The target is an anti-sigma factor antagonist from Cyanobacteriota, possibly a single domain of it: MNQNIKIIQLTGILDGTQADQLRNEVSQCLTTGARCVLIDFQDVTFMDSSGLAALITAVRLIHDQGKKLYLCSVNQQVKMLLELTSMDRIFRIFADQEEFLTQAKDEPSS

The starting binder is a nanobody: EVQLVESGGGVVQPGGSLRLSCVASRIEDAGPLVAWYRQTPGNQRDWLATIVGPIFTIYADSVKGRFTVSRDNAKNTVYLQMNSLRPEDTALYYCRDFVSEYWGQGTLVTVSS

Modelled complex:
Amino acid sequence: MNQNIKIIQLTGILDGTQADQLRNEVSQCLTTGARCVLIDFQDVTFMDSSGLAALITAVRLIHDQGKKLYLCSVNQQVKMLLELTSMDRIFRIFADQEEFLTQAKDEPSS
Amino acid sequence: EVQLVESGGGVVQPGGSLRLSCVASRIEDAGPLVAWYRQTPGNQRDWLATIVGPIFTIYADSVKGRFTVSRDNAKNTVYLQMNSLRPEDTALYYCRDFVSEYWGQGTLVTVSS
């Protein structure tokens, strides 16, 4: 059931210092054959503009491989930043991992 | 479907400048995230720059300081201003909209000494 999903857990402040870690985790996901990636923001307290840049880079890398990126558990500060930049038109955001897994019906793959 | 049309390519000497345009064919065709890429024969497309919304921009290290991406929402147009051009910038340049996933035919930039 979950063999096509890779989950990346972020923690703390998503800023420029975490950008390299996020890029590395995304690159590893892309080499494992997973068809979609879920980034879990449960333990993220704040995201600044450098963190947003890292997230935008992640979506580009995943999209360049024909795969899908989803988010979950964003707090209000992160949600407002994503909505202010209209990135909600790019991302589908779930309340938590449970909602994602419950609603992870087959993605349009066939 | 969304159609994006690149234009503004041409032949320029090293050190010169060009401004590329990416025009959406319908109102609201260009989404919040648009990126520029380029491709040389035999190679993968290289990402150059991304614009999110009206002013948020991200650049590849290879073009930072020389290229500037901007947007004019009234004209449904995204621009790539290229300065200090080098022979290695010779390529076919593409824009991409991440909502529609559409690529155009590209516009050719040739930098020759």
């Amino acid at each position: 059931m979950n063999q096509n999903i890779k989950i990346i857990q972020l923690t703390g402040i998503l800023d420029g210092t975490q950008a390299d870690q996020l890029r590395n985790e995304v690159s590893q996901c892309l080499t494992t054959g997973a068809r979609c990636v879920l980034i879990d923001f449960q333990d993220v307290t704040f995201m600044d503009s450098s963190g947003l840049a890292a997230l935008i880079t992640a979506v580009r890398l995943i999209h360049d491989q024909g795969k899908k990126l989803y988010l979950c558990s964003v707090n209000q500060q992160v949600k407002m930043l994503l909505e202010l930049t209209s990135m909600d038109r790019i991302f589908r955001i779930f309340a938590d991992q449970e909602e994602f897994l419950t609603q992870a019906k087959d993605e349009p793959s066939s | 479907e969304v159609q994006l049309v690149e234009s503004g390519g041409g032949v320029v000497q090293p050190g010169g400048s060009l401004r590329l345009s990416c025009v959406a064919s319908r109102i609201e065709d260009a989404g919040p995230l648009v990126a520029w890429y380029r491709q040389t024969p035999g190679n993968q497309r290289d990402w150059l720059a991304t614009i999110v919304g009206p002013i948020f921009t991200i650049y590849a290290d290879s073009v930072k300081g020389r290229f500037t991406v901007s947007r004019d929402n009234a004209k449904n147009t995204v621009y790539l201003q290229m300065n200090s051009l080098r022979p290695e910038d010779t390529a076919l340049y593409y824009c991409r909209d991440f909502v529609s996933e559409y690529w155009g035919q590209g516009t050719l930039v040739t930098v020759s000494s």

Residues are numbered sequentially along each chain, not by an antibody scheme. The site is mostly helical, with one part running from target S49 to D64 and another from T85 to I90. The binder's CDR1 lies against target S86, M87, R89 and I90, CDR2 covers the S49 to I56 stretch and M87, and CDR3 and the framework meet R60, H63 and D64.

All structures and outcomes here are a model's predictions, plausible but untested. Each design is compared with its parent, the best design so far.

## Design 1

The binder takes G31D and I58Y. G31 grazes target R89, and I58 rests on target A53 and I56. The complex is predicted to form far less readily, so the parent stays. No reliable pose emerges. Tyrosine may be too large for that spot, but either swap could be responsible.

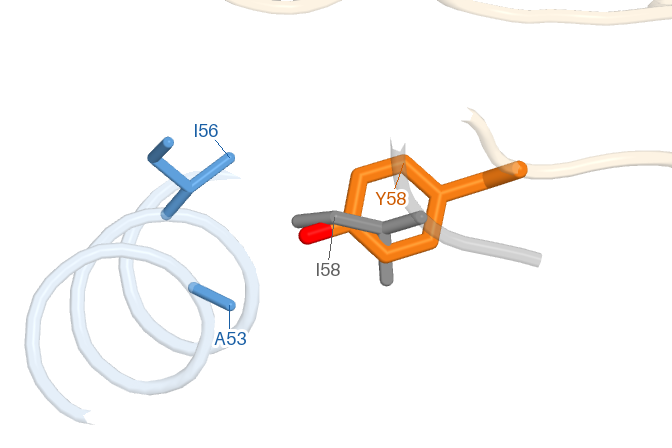
I58Y beside target A53 and I56, with the old side chain gray, the new one orange and target residues blue. Throughout, dashed lines are the polar contacts of just the one model drawn; the description keeps to bonds found in a majority of the models.

## Design 2

Next come G31R, R96K and F98W. G31 is near target R89, R96 lies on target H63 and forms a salt bridge with D64, and F98 covers target R60 and H63. This binder is expected to bind less tightly. R31 finds no steady partner, and W98 trades target R60 for I90. K96 keeps the charge but loses the bridge, perhaps for lack of arginine's reach.

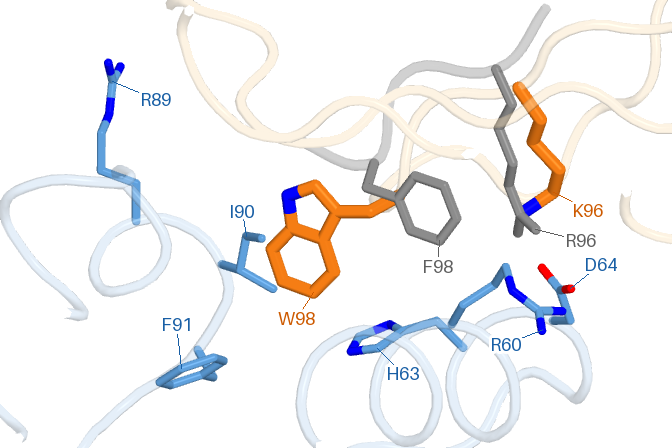
F98W and R96K near target R60, H63, D64 and I90.

## Design 3

V52D, F56I and I58E all fall in CDR2. V52 touches target I56 and M87, F56 spans target S49, L52, A53 and I56, and I58 meets target A53 and I56. Predicted binding strength is far below the parent's. The model cannot place the binder confidently. Carboxylates are costly to bury against a hydrophobic surface, which makes D52 and E58 the natural suspects.

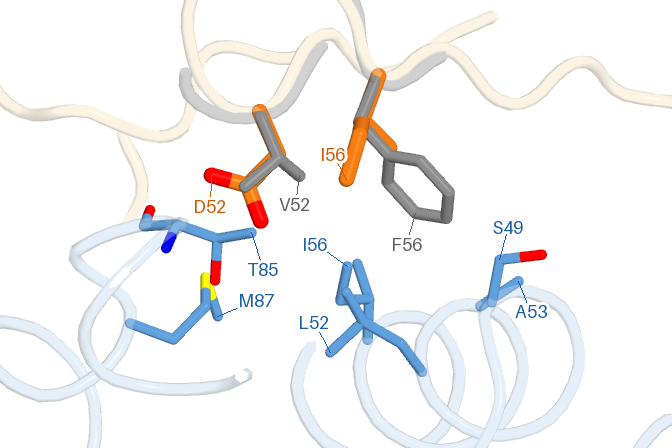
F56I and V52D, overlaid on the parent's pose, near target L52, I56 and M87.

## Design 4

This design combines G31L, P32R and R96W. G31 skims target R89, P32 sits on target S86, R89 and I90, and R96 bridges to target D64. Modelled binding weakens sharply. Neither L31 nor W96 holds a contact, and R32, though still on target I90, brings its positive charge close to R89. Repulsion and the missing bridge probably outweigh gains elsewhere, including a salt bridge from binder E101 to target K68.

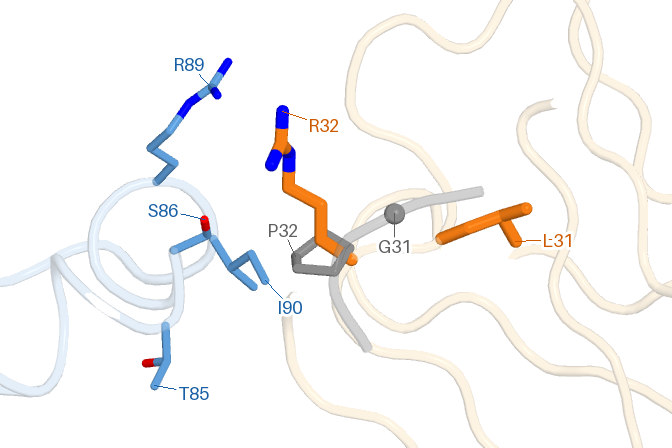
P32R and G31L near target S86, R89 and I90.

## Design 5

F56Y and F98Q alter the rings that cover the target's S49 to I56 stretch and its R60 and H63, respectively. The complex is predicted to form much less readily. There is no dependable pose to inspect, though both swaps put polar groups where a nonpolar ring was packed.

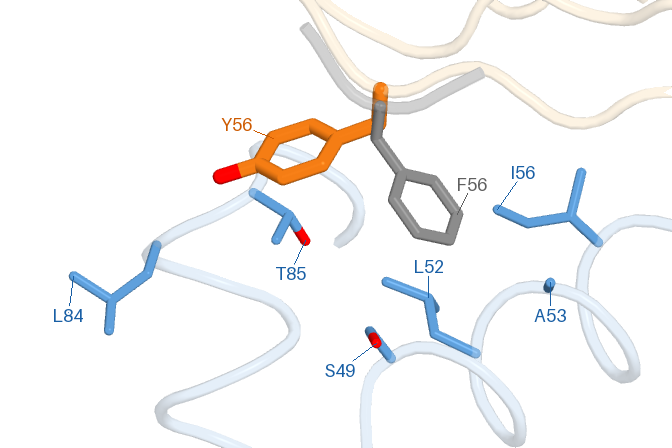
F56Y near target S49, L52, A53 and I56.

## Design 6

G31E and R96H replace the glycine beside target R89 and the arginine spanning target H63 and D64. The binder is expected to bind less tightly. E31 forms no lasting pair with R89, despite the opposite charge. H96 hydrogen-bonds to H63, but a short, mostly neutral histidine seems a poor substitute for the salt bridge.

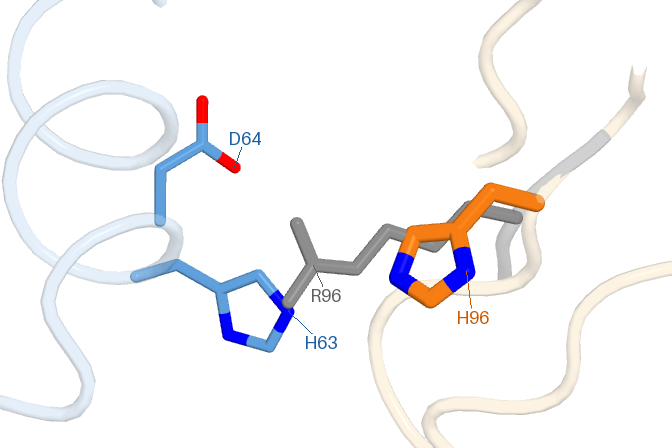
R96H beside target H63 and D64.

## Design 7

Here F56I comes alone, removing the ring from target S49, L52, A53 and I56. Predicted binding strength is higher than the parent's, and this becomes the new parent. The isoleucine settles on target L52, while binder V99 picks up target I90. A smaller aliphatic side chain may let the whole nanobody seat better. This also points to the acidic swaps as the trouble in design 3.

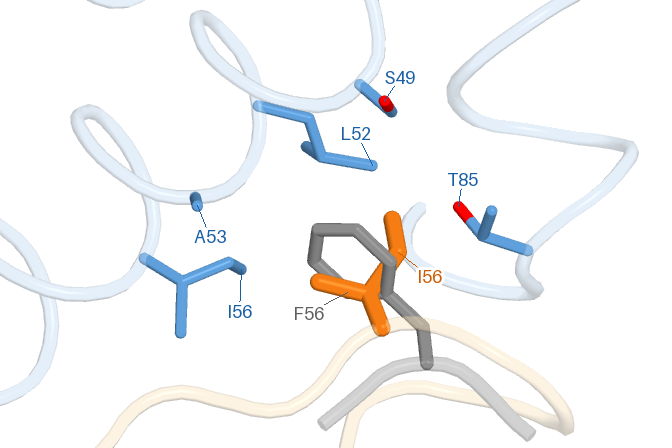
F56I near target S49, L52, A53 and I56.

## Design 8

F98L and V99G trim CDR3, where F98 lies on target R60 and H63, and V99 on target R89 and I90. Modelled binding improves, and both swaps are carried forward. L98 makes a backbone hydrogen bond to target H63, while G99 only brushes I90. Less bulk and a flexible glycine may let the loop reach that bond, though the swaps cannot be credited separately.

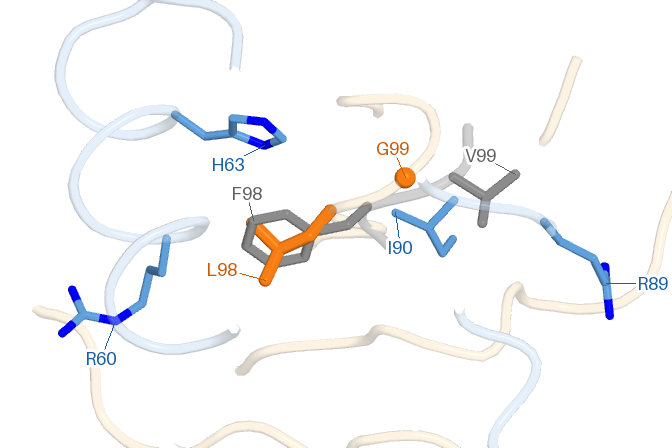
F98L and V99G near target R60, H63, R89 and I90.

## Design 9

The swaps are T57K, I58Q and E101D. Binder T57 has no steady partner, I58 rests on target A53 and I56, and E101 lies against target H63 and hydrogen-bonds to it. The complex is predicted to form less readily. K57 stays unengaged, while Q58 hydrogen-bonds to target T57 and the backbone of A53. D101, a methylene shorter than glutamate, loses H63, which is the likeliest cost.

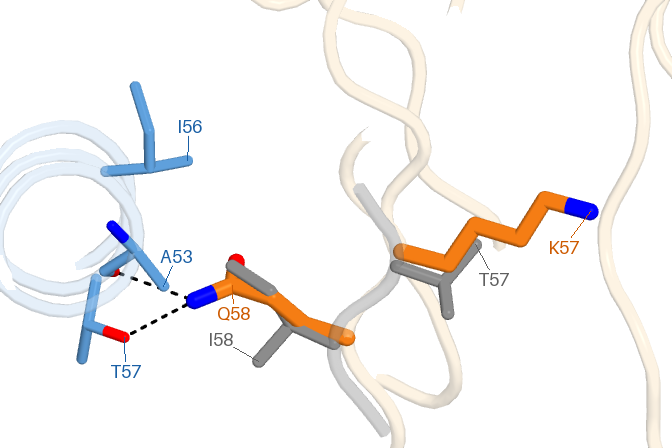
I58Q and T57K near target A53, I56 and T57.

## Design 10

The binder takes P32T, G53Y and I56V. P32 nestles against target S86, M87, R89 and I90, G53 grazes target T85 and M87, and binder I56 touches target S49 in this parent. The variant is expected to bind far less tightly. V56 packs on target L52, A53 and I56, but T32 and Y53 make only glancing contacts. Despite a new salt bridge from binder D97 to target R89, binder L33 loses target I56 and E101 loses its bond to H63, suggesting a disturbed fit.

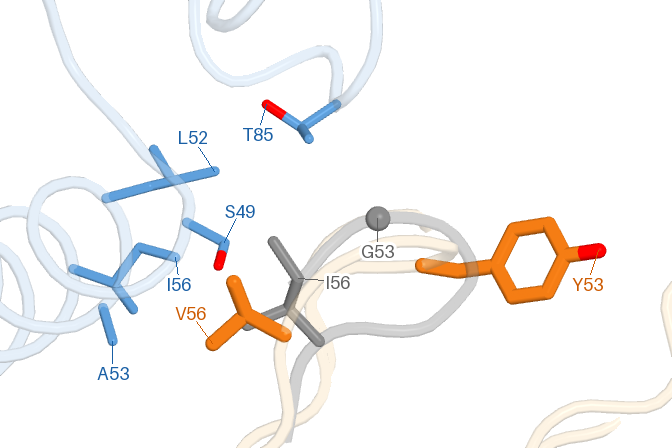
I56V and G53Y near target L52, A53, I56 and T85.

## Design 11

G53K, L98I and G99L change a glycine near target T85 and M87, the leucine whose backbone bonds to target H63, and a glycine near target I90. Predicted binding strength falls below the parent's. K53 puts a like charge near target R89. I98 packs on target R60, and L99 on H63 and I90, but the hydrogen bonds to H63 from binder positions 98 and 101 disappear. The added packing apparently does not compensate.

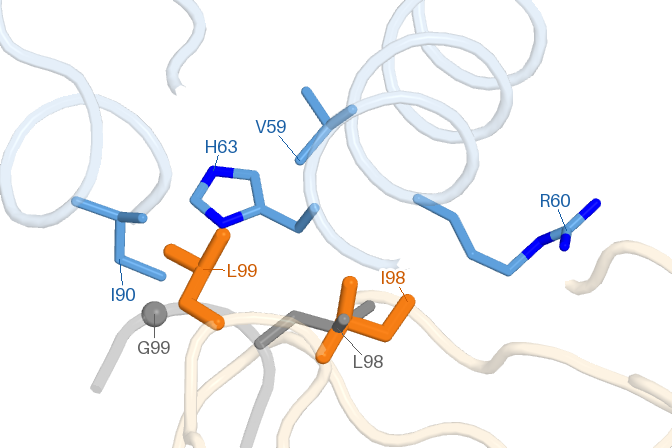
L98I and G99L near target R60, H63 and I90.

## Design 12

This design carries V52L, I58Q and S100Y. V52 touches target L52, I56 and M87, I58 sits on target A53 and I56, and S100 has no steady contact. Modelled binding improves, making this the parent. Binder L52 keeps valine's partners and adds target T85, and Y100 hydrogen-bonds to target R89 while packing on I90. Q58 repeats its bonds from design 9, where the accompanying swaps may have masked a benefit. Each new side chain plausibly helps, but none is tested alone.

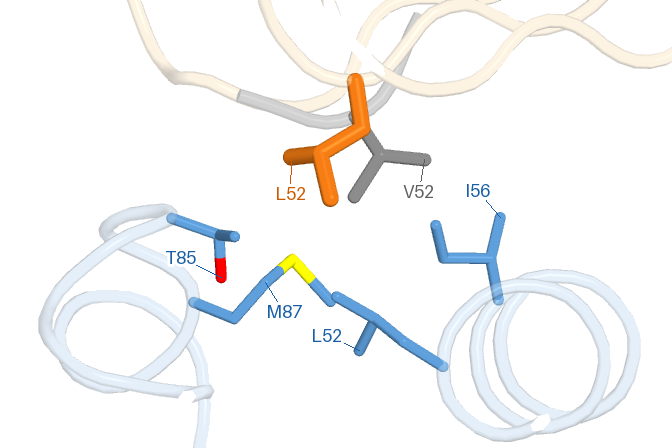
V52L among target L52, I56, T85 and M87.

## Design 13

The only swap is E28T, at a CDR1 residue that grazes target R89. The complex is predicted to form less readily. T28 grazes R89 too, so the contacts do not explain the change. Loss of longer-range attraction to the arginine is one possibility.

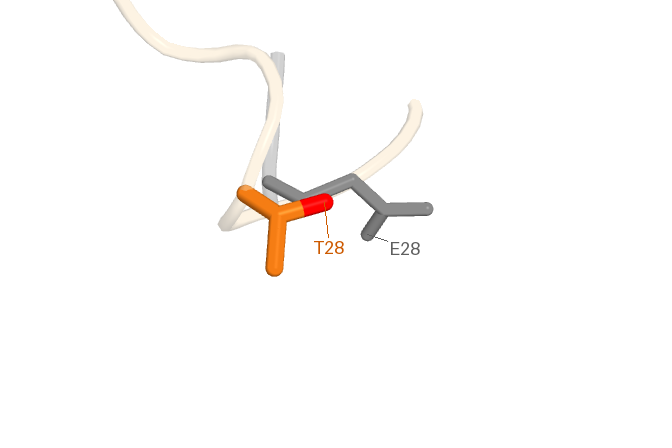
E28T, with no target residue close enough to draw.

## Design 14

L52S and L98P replace the leucine lodged among target L52, I56, T85 and M87, and the one against target R60 and H63. The binder is expected to bind much less tightly. No convincing pose is found. Serine would leave the hydrophobic patch underfilled, and proline could distort the backbone that bonds to H63.

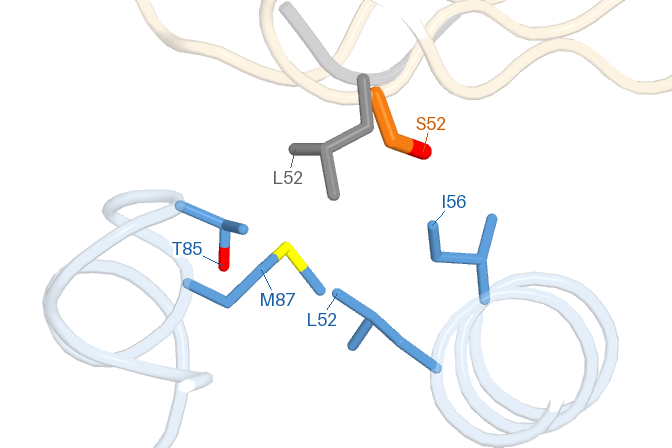
L52S, overlaid on the parent's pose, among target L52, I56, T85 and M87.

## Design 15

Next are Q58S, L98D and G99M. Q58 bonds to target A53 and T57, L98 meets target R60 and H63, and G99 brushes target I90. Predicted binding strength is far lower than the parent's. With no trustworthy pose, I can only infer that serine is too short, aspartate sacrifices nonpolar packing, or methionine crowds the loop.

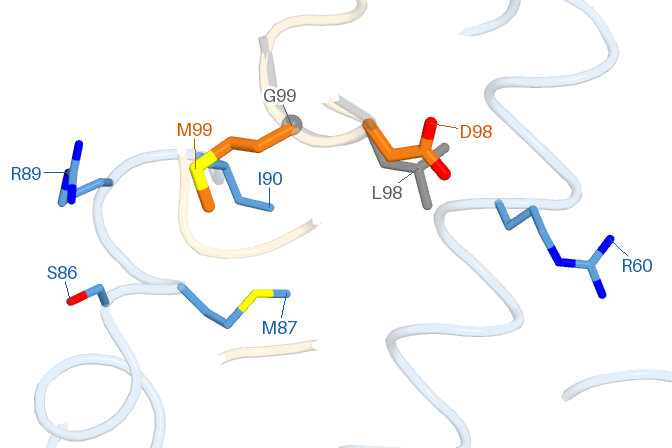
G99M and L98D, overlaid on the parent's pose, near target R60, M87 and I90.

## Design 16

The binder takes E28Q, L33R and I56W. E28 is near target R89, L33 packs on target I56, M87 and I90, and binder I56 on target L52, A53 and I56. Modelled binding weakens greatly, and the pose is uncertain. Burying arginine among hydrophobic residues is probably costly, and tryptophan adds bulk where shrinking the side chain had helped.

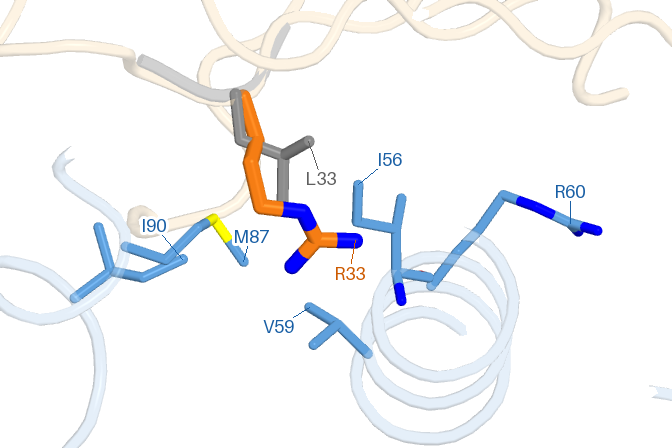
L33R, overlaid on the parent's pose, near target I56, M87 and I90.

## What the target wants

The best overall is design 12, which carries V52L, F56I, I58Q, F98L, V99G and S100Y. It is predicted to bind far better than the start, with a confidently modelled interface.

Its sequence is: EVQLVESGGGVVQPGGSLRLSCVASRIEDAGPLVAWYRQTPGNQRDWLATILGPIITQYADSVKGRFTVSRDNAKNTVYLQMNSLRPEDTALYYCRDLGYEYWGQGTLVTVSS

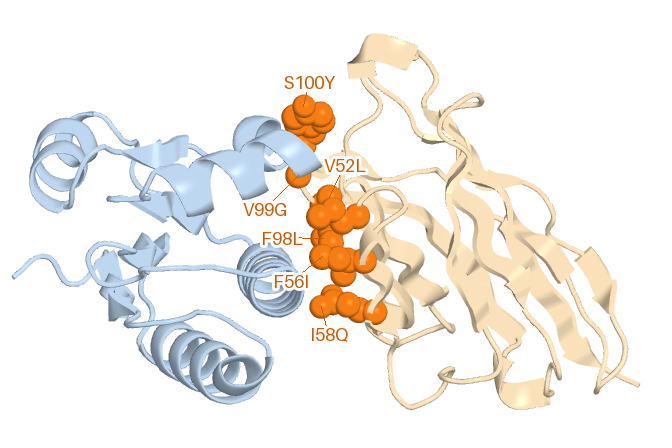
The final complex, with the target pale blue, the binder pale orange and the changed side chains as orange spheres.

The predictions favor an aliphatic core, with binder L33, L52 and I56 covering target L52, A53, I56, M87 and I90, and binder P32 fitted against S86 and I90. Around it they favor polar side chains with enough reach: Q58 for target A53 and T57, R96 for D64, E101 for H63, and Y100 for R89. Binder L98, with glycine next door, packs on target R60 and bonds through its backbone to H63. The framework contacts, Y37 to target D64 and W47 to R60, are never varied.

The models appear to disfavor charges in the core, aromatic bulk at binder position 56, positive charges near target R89, and replacing R96 or E28. Only F56I and E28T are tested alone, so the other preferences are inferred from combined swaps.